A surface that mixes methionines and aromatic rings with charged side chains and exposed backbone poses a double problem: a binder must cover the greasy parts while leaving the polar groups with partners. Here that surface belongs to lactoylglutathione lyase from Chloroflexota, and the binder is a nanobody. All structures and changes in binding are computational predictions, unconfirmed by measurement.

The target, possibly one domain of the enzyme: MSKRNVVHVEIPAANVDAAAKFYQGLFGWKIQPVPEMNYTMWEAADGTGGGIPEVNADNPAGQVLVYIASDDIEADLKKVEQLGGKVLHPKTEIPGMGWFGILKDPTGNVLGLYTSMNPDFNK

The starting nanobody: QLQLVESGGGLVQAGGSLRLSCTASGFTYYMGWFRQGPGKEREFVASINWNFGRTNYADSVKGRFTISRDNAKNTLYLQMNSLKSEDTAVYYCAALPDIFYRKATRPGQFDYWGKGTRVTVSS

Predicted structure:
């Protein structure tokens, strides 16, 4: 059974390099681009981490996207609809890693779900 | 398919040193060393994430072993100092490309494995 913990946090930025300097200066995060994925990652000293995507329609300014661990994204997204939320992105493969989904709660907050293809993830 | 090739194993006297290498054929996020002694289960030795350099060590090797990586060569290293007879084992390189992992120390968490390199420590 999933621990339902936070596994990744995306903080969108209009200027990724400027955001990296801001958070490096404020919190001392390690922040590095991953050229192979065209994606900038951050990590705190305890291993908590995430990414800094460029602002776009799916990652608008002001919308920090928290990913919650899920054992069954499709089942969770069905429950989202039953509980009065909306599905923004169905279960979608991340090649070589796992799957994600995106939901909106009844208040309008957007959260992500993540399932690793490795069954020992988060254990 | 990611391939991992270890080298540097051999025969060494107790108190001596060896340096193991593992070359990866492509991108990976987390890498680690595991070992399997005679009649024993495969056990964790050390791990390092690729982009941030955060390391973890088994208690039995802390202070004696140092894990490191050279990004330009896609190569993982294990510097083994003050070797003991109980360090005798086949040492395996392992890799995990999933960027959502924050700590990986168990064999089931790693997706790719090398064939191993034998280290024999004589008393």
């Amino acid at each position: 059974m999933s621990k339902r913990n936070v596994v990744h946090v995306e903080i969108p930025a209009a200027n990724v390099d400027a955001a990296a300097k801001f958070y490096q200066g404020l919190f001392g995060w390690k922040i590095q681009p991953v050229p192979e994925m065209n994606y900038t990652m951050w990590e705190a000293a305890d291993g908590t981490g995430g990414g800094i995507p460029e602002v776009n329609a799916d990652n608008p300014a002001g919308q920090v996207l928290v990913y919650i661990a899920s054992d069954d994204i499709e089942a969770d997204l069905k429950k989202v609809e039953q509980l009065g939320g909306k599905v923004l992105h169905p279960k979608t493969e991340i090649p070589g890693m796992g799957w994600f989904g995106i939901l909106k709660d009844p208040t309008g907050n957007v959260l992500g779900l993540y399932t690793s293809m490795n069954p020992d993830f988060n254990k | 398919q990611l391939q991992l090739v270890e080298s540097g194993g051999g025969l060494v006297q107790a108190g001596g040193s060896l340096r193991l290498s593992c070359t990866a054929s492509g991108f990976t996020y987390y890498m680690g060393w595991f070992r399997q002694g005679p009649g024993k289960e495969r056990e964790f030795v050390a791990s390092i994430n690729w982009n941030f350099g955060r390391t973890n060590y088994a208690d039995s090797v802390k202070g004696r072993f140092t894990i490191s990586r050279d990004n330009a060569k896609n190569t993982l290293y294990l510097q083994m100092n003050s070797l003991k007879s109980e360090d005798t084992a086949v040492y395996y390189c392992a890799a995990l490309p999933d960027i959502f992992y924050r700590k990986a120390t168990r064999p089931g968490q790693f997706d790719y494995w090398g064939k191993g390199t034998r280290v024999t420590v004589s008393s």

Numbering runs sequentially along each chain, without an antibody scheme. Substitutions are always in the binder, and each variant is built on and compared with the current lead, initially the starting design.

## Variant 1

Asp98Leu, Phe100Leu and Arg102His alter the long third binding loop. Asp98 hydrogen-bonds to target Tyr114 and Ser116, Phe100 sits among target Val7, His8, Tyr67, Tyr114 and Phe121, and Arg102 bonds to target His8 and nearby backbone. Introduce all three and what you get is a steep decline in predicted binding. No reliable pose emerges, though lost hydrogen bonds and aromatic packing are plausible causes.

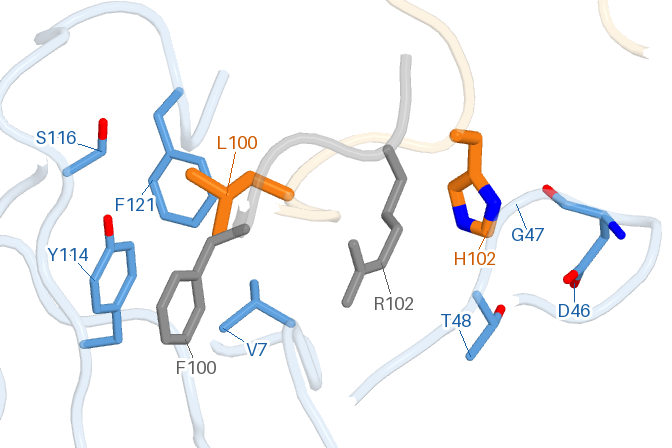
Phe100Leu and Arg102His near target Val7, Gly47 and Tyr114, with old side chains gray, new ones orange and target residues blue. Each close-up shows one of several predicted models, with close polar atoms joined by dashes; some don't hold up in repeat predictions, and the text doesn't count them.

## Variant 2

Asp98Gly removes the partner of target Tyr114 and Ser116, Tyr101Asn replaces a ring resting on target Phe121, and Gly108Pro alters backbone that bonds to target Asn118. Introducing them greatly lowers predicted affinity. The binder cannot be placed with confidence; glycine and proline may both disturb the loop's shape.

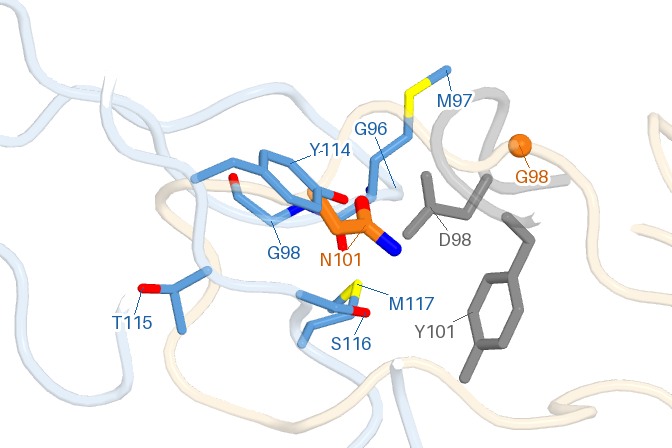
Tyr101Asn and Asp98Gly, overlaid on the earlier design's pose, near target Met97, Tyr114 and Ser116.

## Variant 3

Next come Asn51Gln, Tyr101Phe and Phe110Ser. Asn51 makes a backbone hydrogen bond with target Gln32, Tyr101 bonds to the backbone of target Phe121, and Phe110 grazes target Asn118. Summed up briefly, the prediction is much worse. Without a dependable pose, contacts cannot explain why.

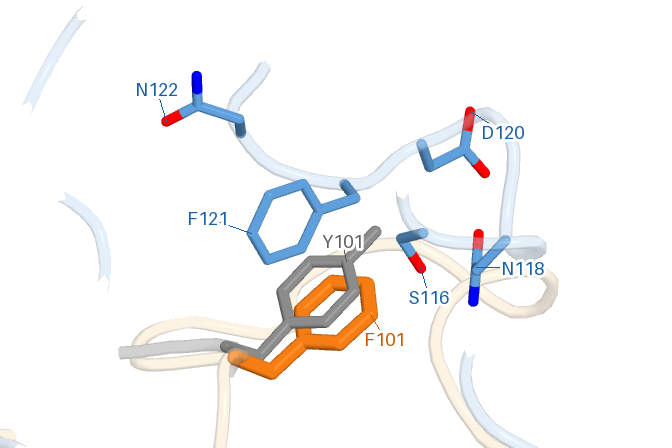
Tyr101Phe beside target Asn118, Asp120 and Phe121.

## Variant 4

Ile99Leu reshapes a side chain nestled among target Met37, Tyr39, Met41 and Met97, while Arg106Glu replaces a hydrogen-bond donor to the backbone of target Asp120 and Lys123. Make both substitutions and you get a large drop in modelled binding. The pose is uncertain. Glutamate cannot donate those bonds, but leucine's different branching could also matter.

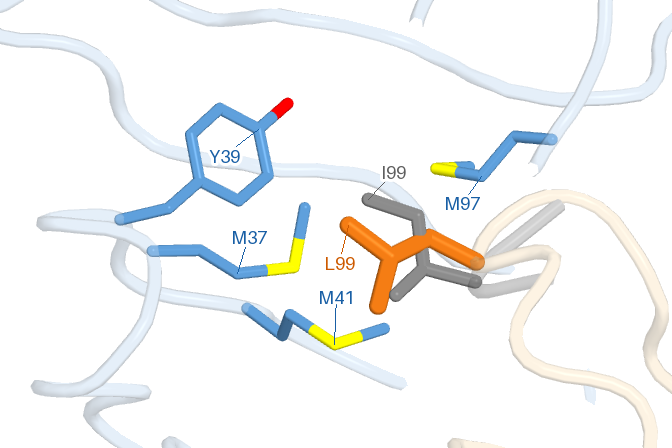
Ile99Leu among target Met37, Tyr39, Met41 and Met97.

## Variant 5

Phe110Trp and Asp111Gly change two neighbors of target Asn118, which Phe110 brushes and Asp111 hydrogen-bonds to. Introducing the pair sharply lowers expected affinity. No convincing complex forms, perhaps because a polar anchor disappears as bulk is added beside it.

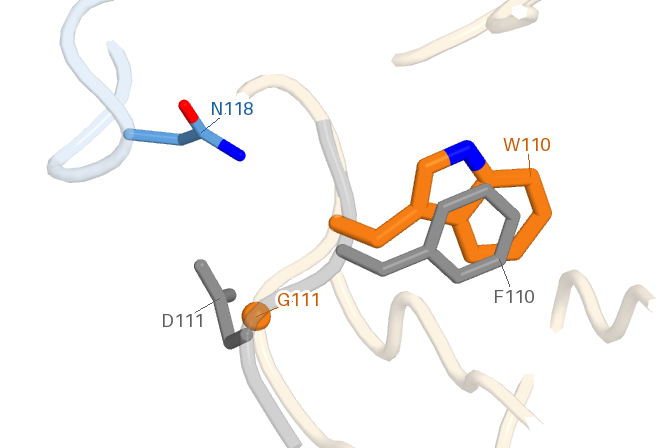
Asp111Gly and Phe110Trp beside target Asn118.

## Variant 6

Asn51Val, Tyr101Arg and Gly108Ser replace residues that hydrogen-bond with target Gln32, Phe121 and Asn118, respectively. In short, predicted binding is much better, and all three carry forward into the current lead.

Val51 lies against target Gln32 and Val34, Arg101 bonds to the backbone of target Asp120 and Phe121, and Ser108 keeps its backbone bond while touching target Asp120. Binder Asn49 loses its bond to target Glu43. Added packing may outweigh that loss, though no single substitution can take the credit.

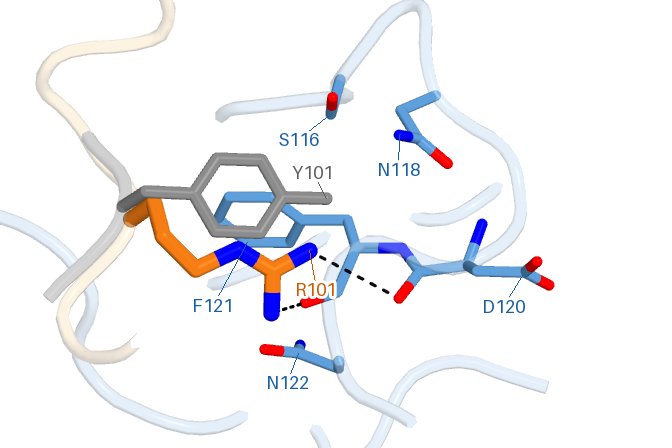
Tyr101Arg beside target Asp120 and Phe121.

## Variant 7

This variant combines Phe27Leu, Phe100Trp and Arg102Tyr. In the current lead, Phe27 covers target Val34, Glu36 and Met37, Phe100 occupies the aromatic pocket around target Tyr114, and Arg102 only skims target Gly47 and Thr48. Introduce these and you get a severe decline in computed binding. No trustworthy pose results; reduced coverage at binder position 27 or crowding around 100 might contribute.

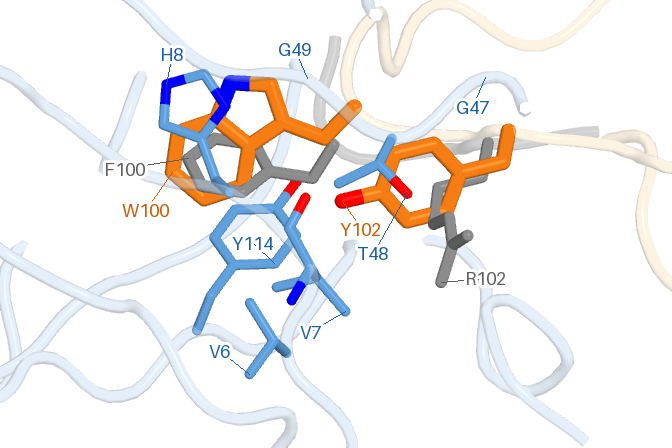
Phe100Trp and Arg102Tyr near target His8, Gly47 and Tyr114.

## Variant 8

Val51Thr adds a hydroxyl where valine meets target Gln32 and Val34, and Ile99Val shortens the side chain in the target's methionine cluster. Introducing them lowers predicted affinity substantially.

Thr51 makes a backbone bond with target Gln32 but leaves Val34, while Val99 keeps the methionines but loses target Tyr39. Small hydrophobic contacts appear to matter here, and the returning bond between binder Asn49 and target Glu43 does not compensate.

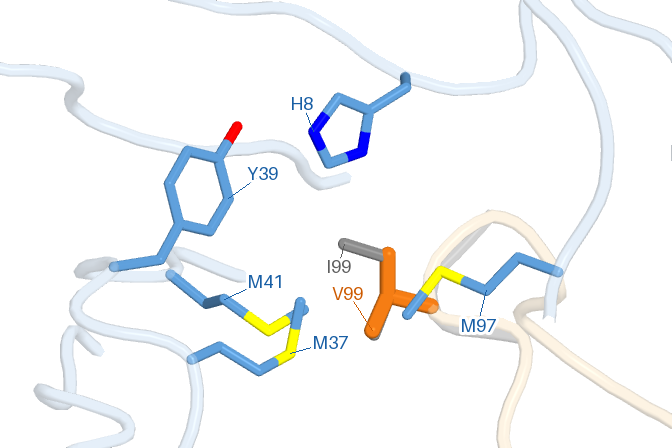
Ile99Val among target Met37, Tyr39, Met41 and Met97.

## Variant 9

Phe100Trp enlarges the ring in the aromatic pocket, and Arg101Leu replaces a donor to the backbone of target Asp120 and Phe121. The predicted verdict is worse, by a wide margin.

Trp100 reaches target Val7 and Met97 but loses Ile94, and Leu101 touches target Phe121 without hydrogen bonds. Binder Phe27, Tyr29 and Val51 also lose contacts, suggesting that the nanobody sits differently.

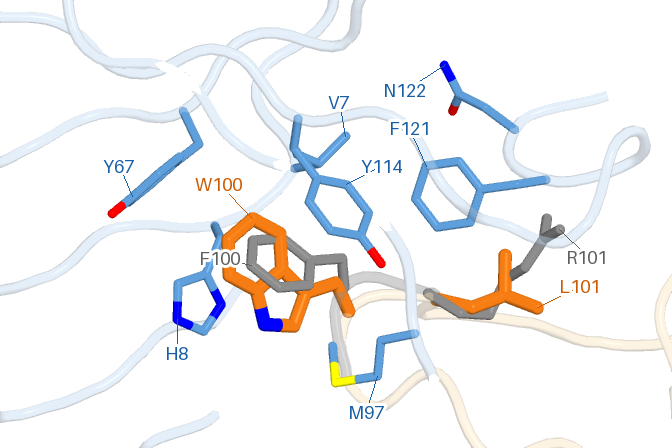
Phe100Trp and Arg101Leu near target His8, Tyr67, Tyr114 and Phe121.

## Variant 10

Val51Phe, Ile99Trp and Arg102Phe put rings where the old residues meet target Val34, fill the methionine cluster and graze target Gly47, respectively. Introduce them and what you get is a large loss of predicted binding. The model finds no secure placement, possibly because the rings overfill spaces suited to smaller, branched side chains.

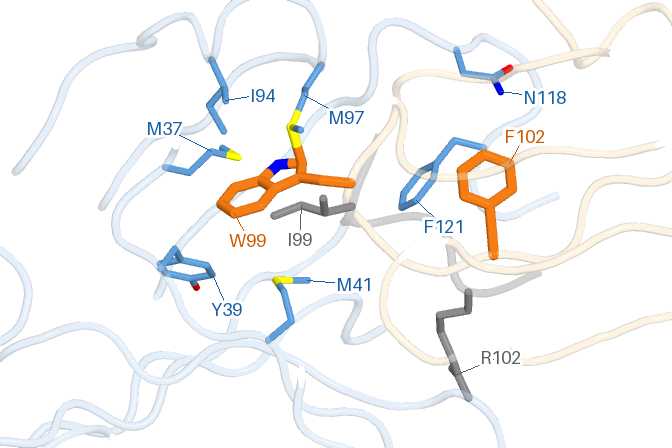
Ile99Trp and Arg102Phe with target Tyr39, Met41, Met97 and Phe121.

## Variant 11

Val51His, Asp98Met and Arg106Gln change the residues contacting target Gln32 and Val34, Tyr114 and Ser116, and the Lys123 backbone, respectively. Introducing this trio greatly reduces modelled affinity. The new contacts are unresolved, but methionine cannot reproduce aspartate's hydrogen bonds, which is one possible cost.

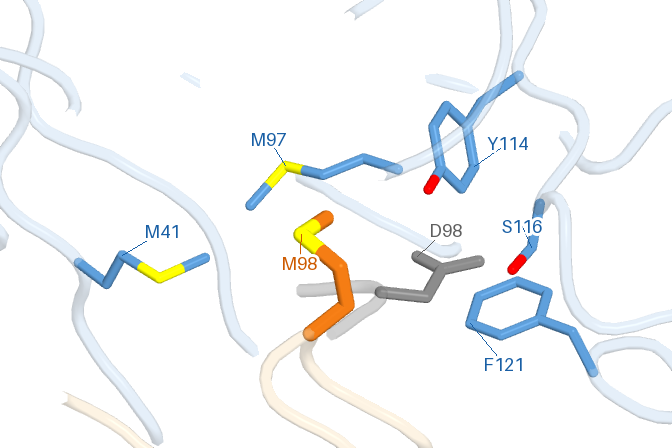
Asp98Met near target Met97, Tyr114 and Ser116.

## Variant 12

Val51His, Ile99Met and Phe100Tyr alter the side chains facing target Val34, the methionine cluster and the aromatic pocket. Put briefly, expected binding is far worse. No clear pose is available. Methionine's flexibility or the new polar groups may suit these hydrophobic surfaces poorly.

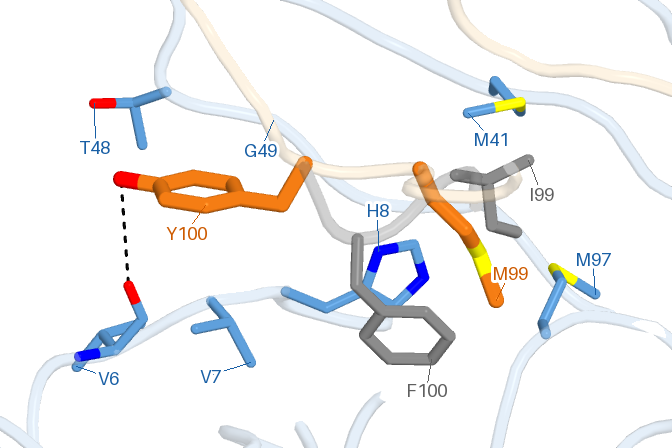
Phe100Tyr and Ile99Met near target Val7, His8, Met41 and Met97.

## Variant 13

Arg101Tyr restores the original ring where arginine bonds to target Asp120 and Phe121, and Phe110Met changes a marginal contact with target Asn118. Introduce both and you get essentially no shift in predicted binding, so the current lead stays.

Tyr101 keeps the packing and backbone bond to target Phe121, Met110 remains peripheral, and binder Asp98 gains contact with target Met97. Arginine's additional bond seems dispensable in this combination.

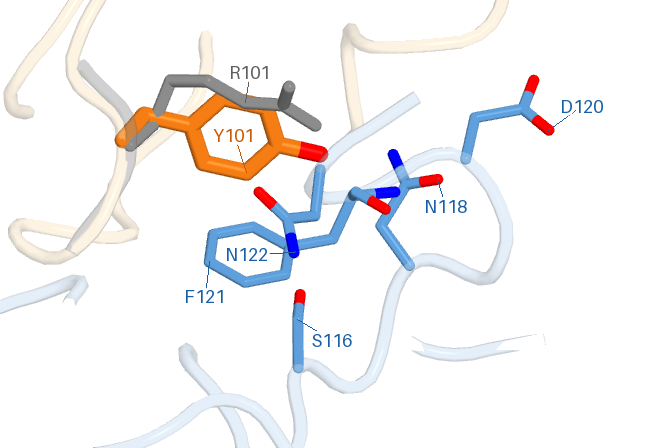
Arg101Tyr beside target Asp120 and Phe121.

## Variant 14

Arg101Tyr, again replacing the donor to target Asp120 and Phe121, now accompanies Leu96Thr, at a position with no persistent target contact. Introducing this pair raises predicted affinity, and the variant becomes the current lead.

Thr96 likewise makes no lasting contact, and Tyr101 rests on target Phe121. Binder Phe52 gains a backbone bond with target Lys30 and binder Asp98 meets target Met97, while binder Arg106 loses its bond to target Lys123. Comparison with variant 13 points toward Thr96, perhaps acting through loop shape, but the two also differ at position 110.

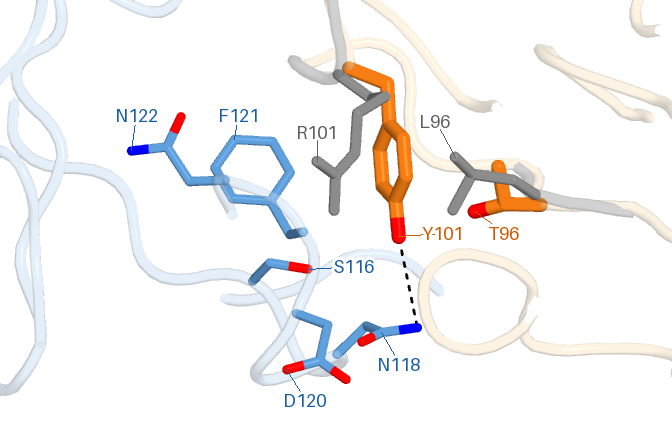
Arg101Tyr and Leu96Thr, with target Asn118, Asp120 and Phe121.

## Variant 15

Tyr29Asn, Phe100Lys and Tyr101Gly remove rings that touch target Met41, the aromatic pocket and target Phe121, respectively. In two words, the prediction is much worse. There is no credible pose to inspect, but stripping aromatic surface and placing a charge in a largely nonpolar pocket are both likely penalties.

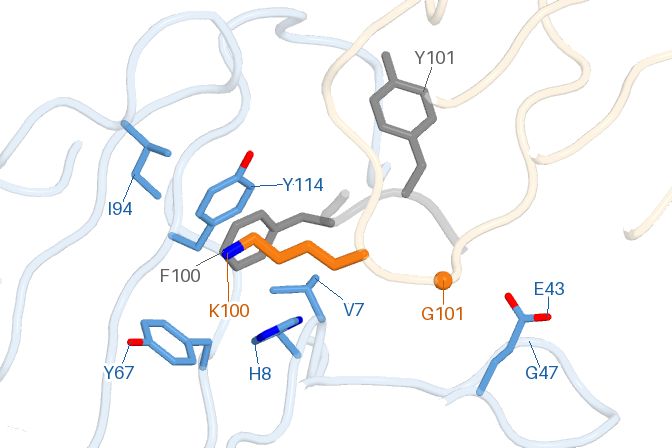
Phe100Lys and Tyr101Gly with target His8, Tyr67, Ile94 and Tyr114.

## Variant 16

Asp98Ile replaces the hydrogen-bond partner of target Tyr114 and Ser116, while Phe100Trp enlarges the ring touching target Ile94 and the surrounding aromatics. Make both and you get a steep fall in computed binding.

Ile98 instead touches target Met117 and Phe121, Trp100 again loses target Ile94 while gaining Val7, and binder Ser108 loses a bond to target Asp120. The extra hydrophobic bulk apparently cannot replace well-placed polar contacts.

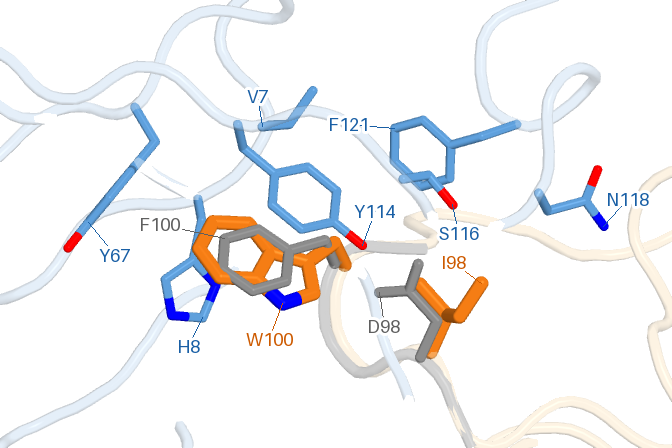
Phe100Trp and Asp98Ile near target His8, Tyr114, Ser116 and Phe121.

## Variant 17

Gln109Lys and Asp111Tyr change two residues that hydrogen-bond with target Asn118, Gln109 through a backbone bond. Introducing them lowers predicted affinity.

Lys109 bonds to the backbone of target Asp120, Phe121 and Lys123, and Tyr111 lies against target Met117 and Asn118, bonding to the latter's backbone. Binder Ser108 loses its bond to target Asp120. The contacts do not readily explain the decline, a reminder that new bonds need not outweigh those they displace.

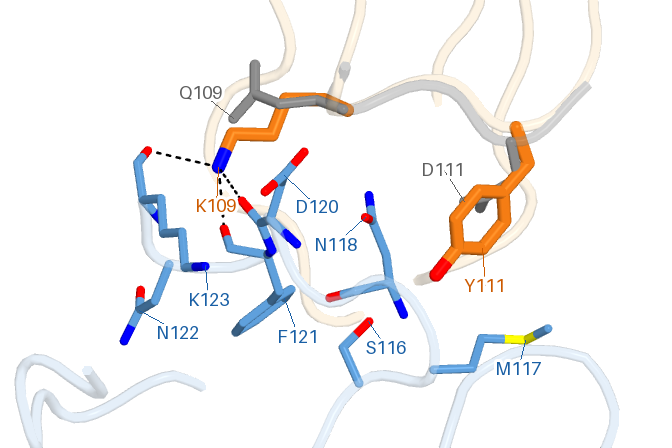
Gln109Lys and Asp111Tyr near target Met117, Asn118, Asp120 and Lys123.

## Variant 18

Phe52His, Tyr101Ile and Arg102Asn come together. Phe52 spans target Lys30, Gln32, Met41, Trp42 and Glu43, Tyr101 leans on target Phe121, and Arg102 skims the region around target Gly47. Summed up, modelled binding is far worse.

His52 reaches only target Lys30 and Glu43, and binder Val51 slips off target Gln32 and Val34. Ile101 still meets target Phe121 and Asn102 stays marginal, so lost packing around binder position 52 is the likeliest explanation.

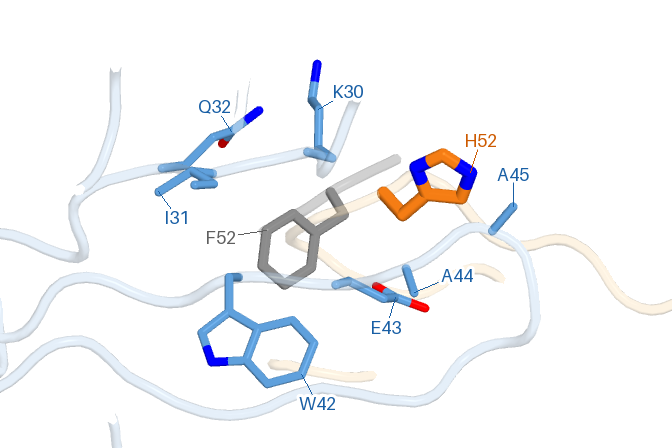
Phe52His near target Lys30, Gln32, Trp42 and Glu43.

## What the target wants

The best design by prediction is variant 14, which carries Asn51Val, Leu96Thr and Gly108Ser, with position 101 back to tyrosine. Its interface is confidently modelled, and its predicted binding is far better than the starting design's.

Its sequence: QLQLVESGGGLVQAGGSLRLSCTASGFTYYMGWFRQGPGKEREFVASINWVFGRTNYADSVKGRFTISRDNAKNTLYLQMNSLKSEDTAVYYCAATPDIFYRKATRPSQFDYWGKGTRVTVSS

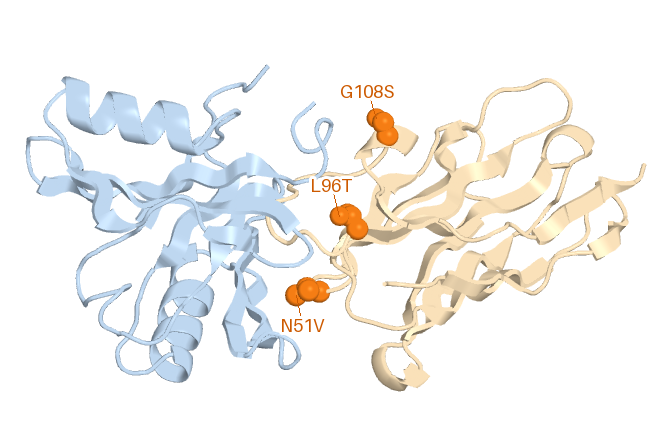
The whole final complex, with the target pale blue, the binder pale orange and side chains that differ from the start as orange spheres.

The predictions favor closely fitted hydrophobic side chains at the center: binder Phe52 across the strands bearing target Lys30 and Trp42, Val51 against target Val34, Ile99 among the target's methionines and Tyr39, and Phe100 in the aromatic pocket. Binder Phe27 and Tyr29 extend this cover.

Around that core, they favor specific polar partners: binder Asp98 for target Tyr114 and Ser116, binder Arg54 in a salt bridge with target Glu43, and binder Ser108, Gln109 and Asp111 along the target loop containing Asn118 and Asp120. Binder position 101 accommodates tyrosine or arginine against target Phe121, and binder Thr96 may help indirectly.

Because every variant combines substitutions, these preferences remain inferences. Within that limit, the predictions argue against resizing or adding polarity to the binder's residues at 52, 99 and 100, placing rings at 51, or exchanging Asp98 for a nonpolar residue.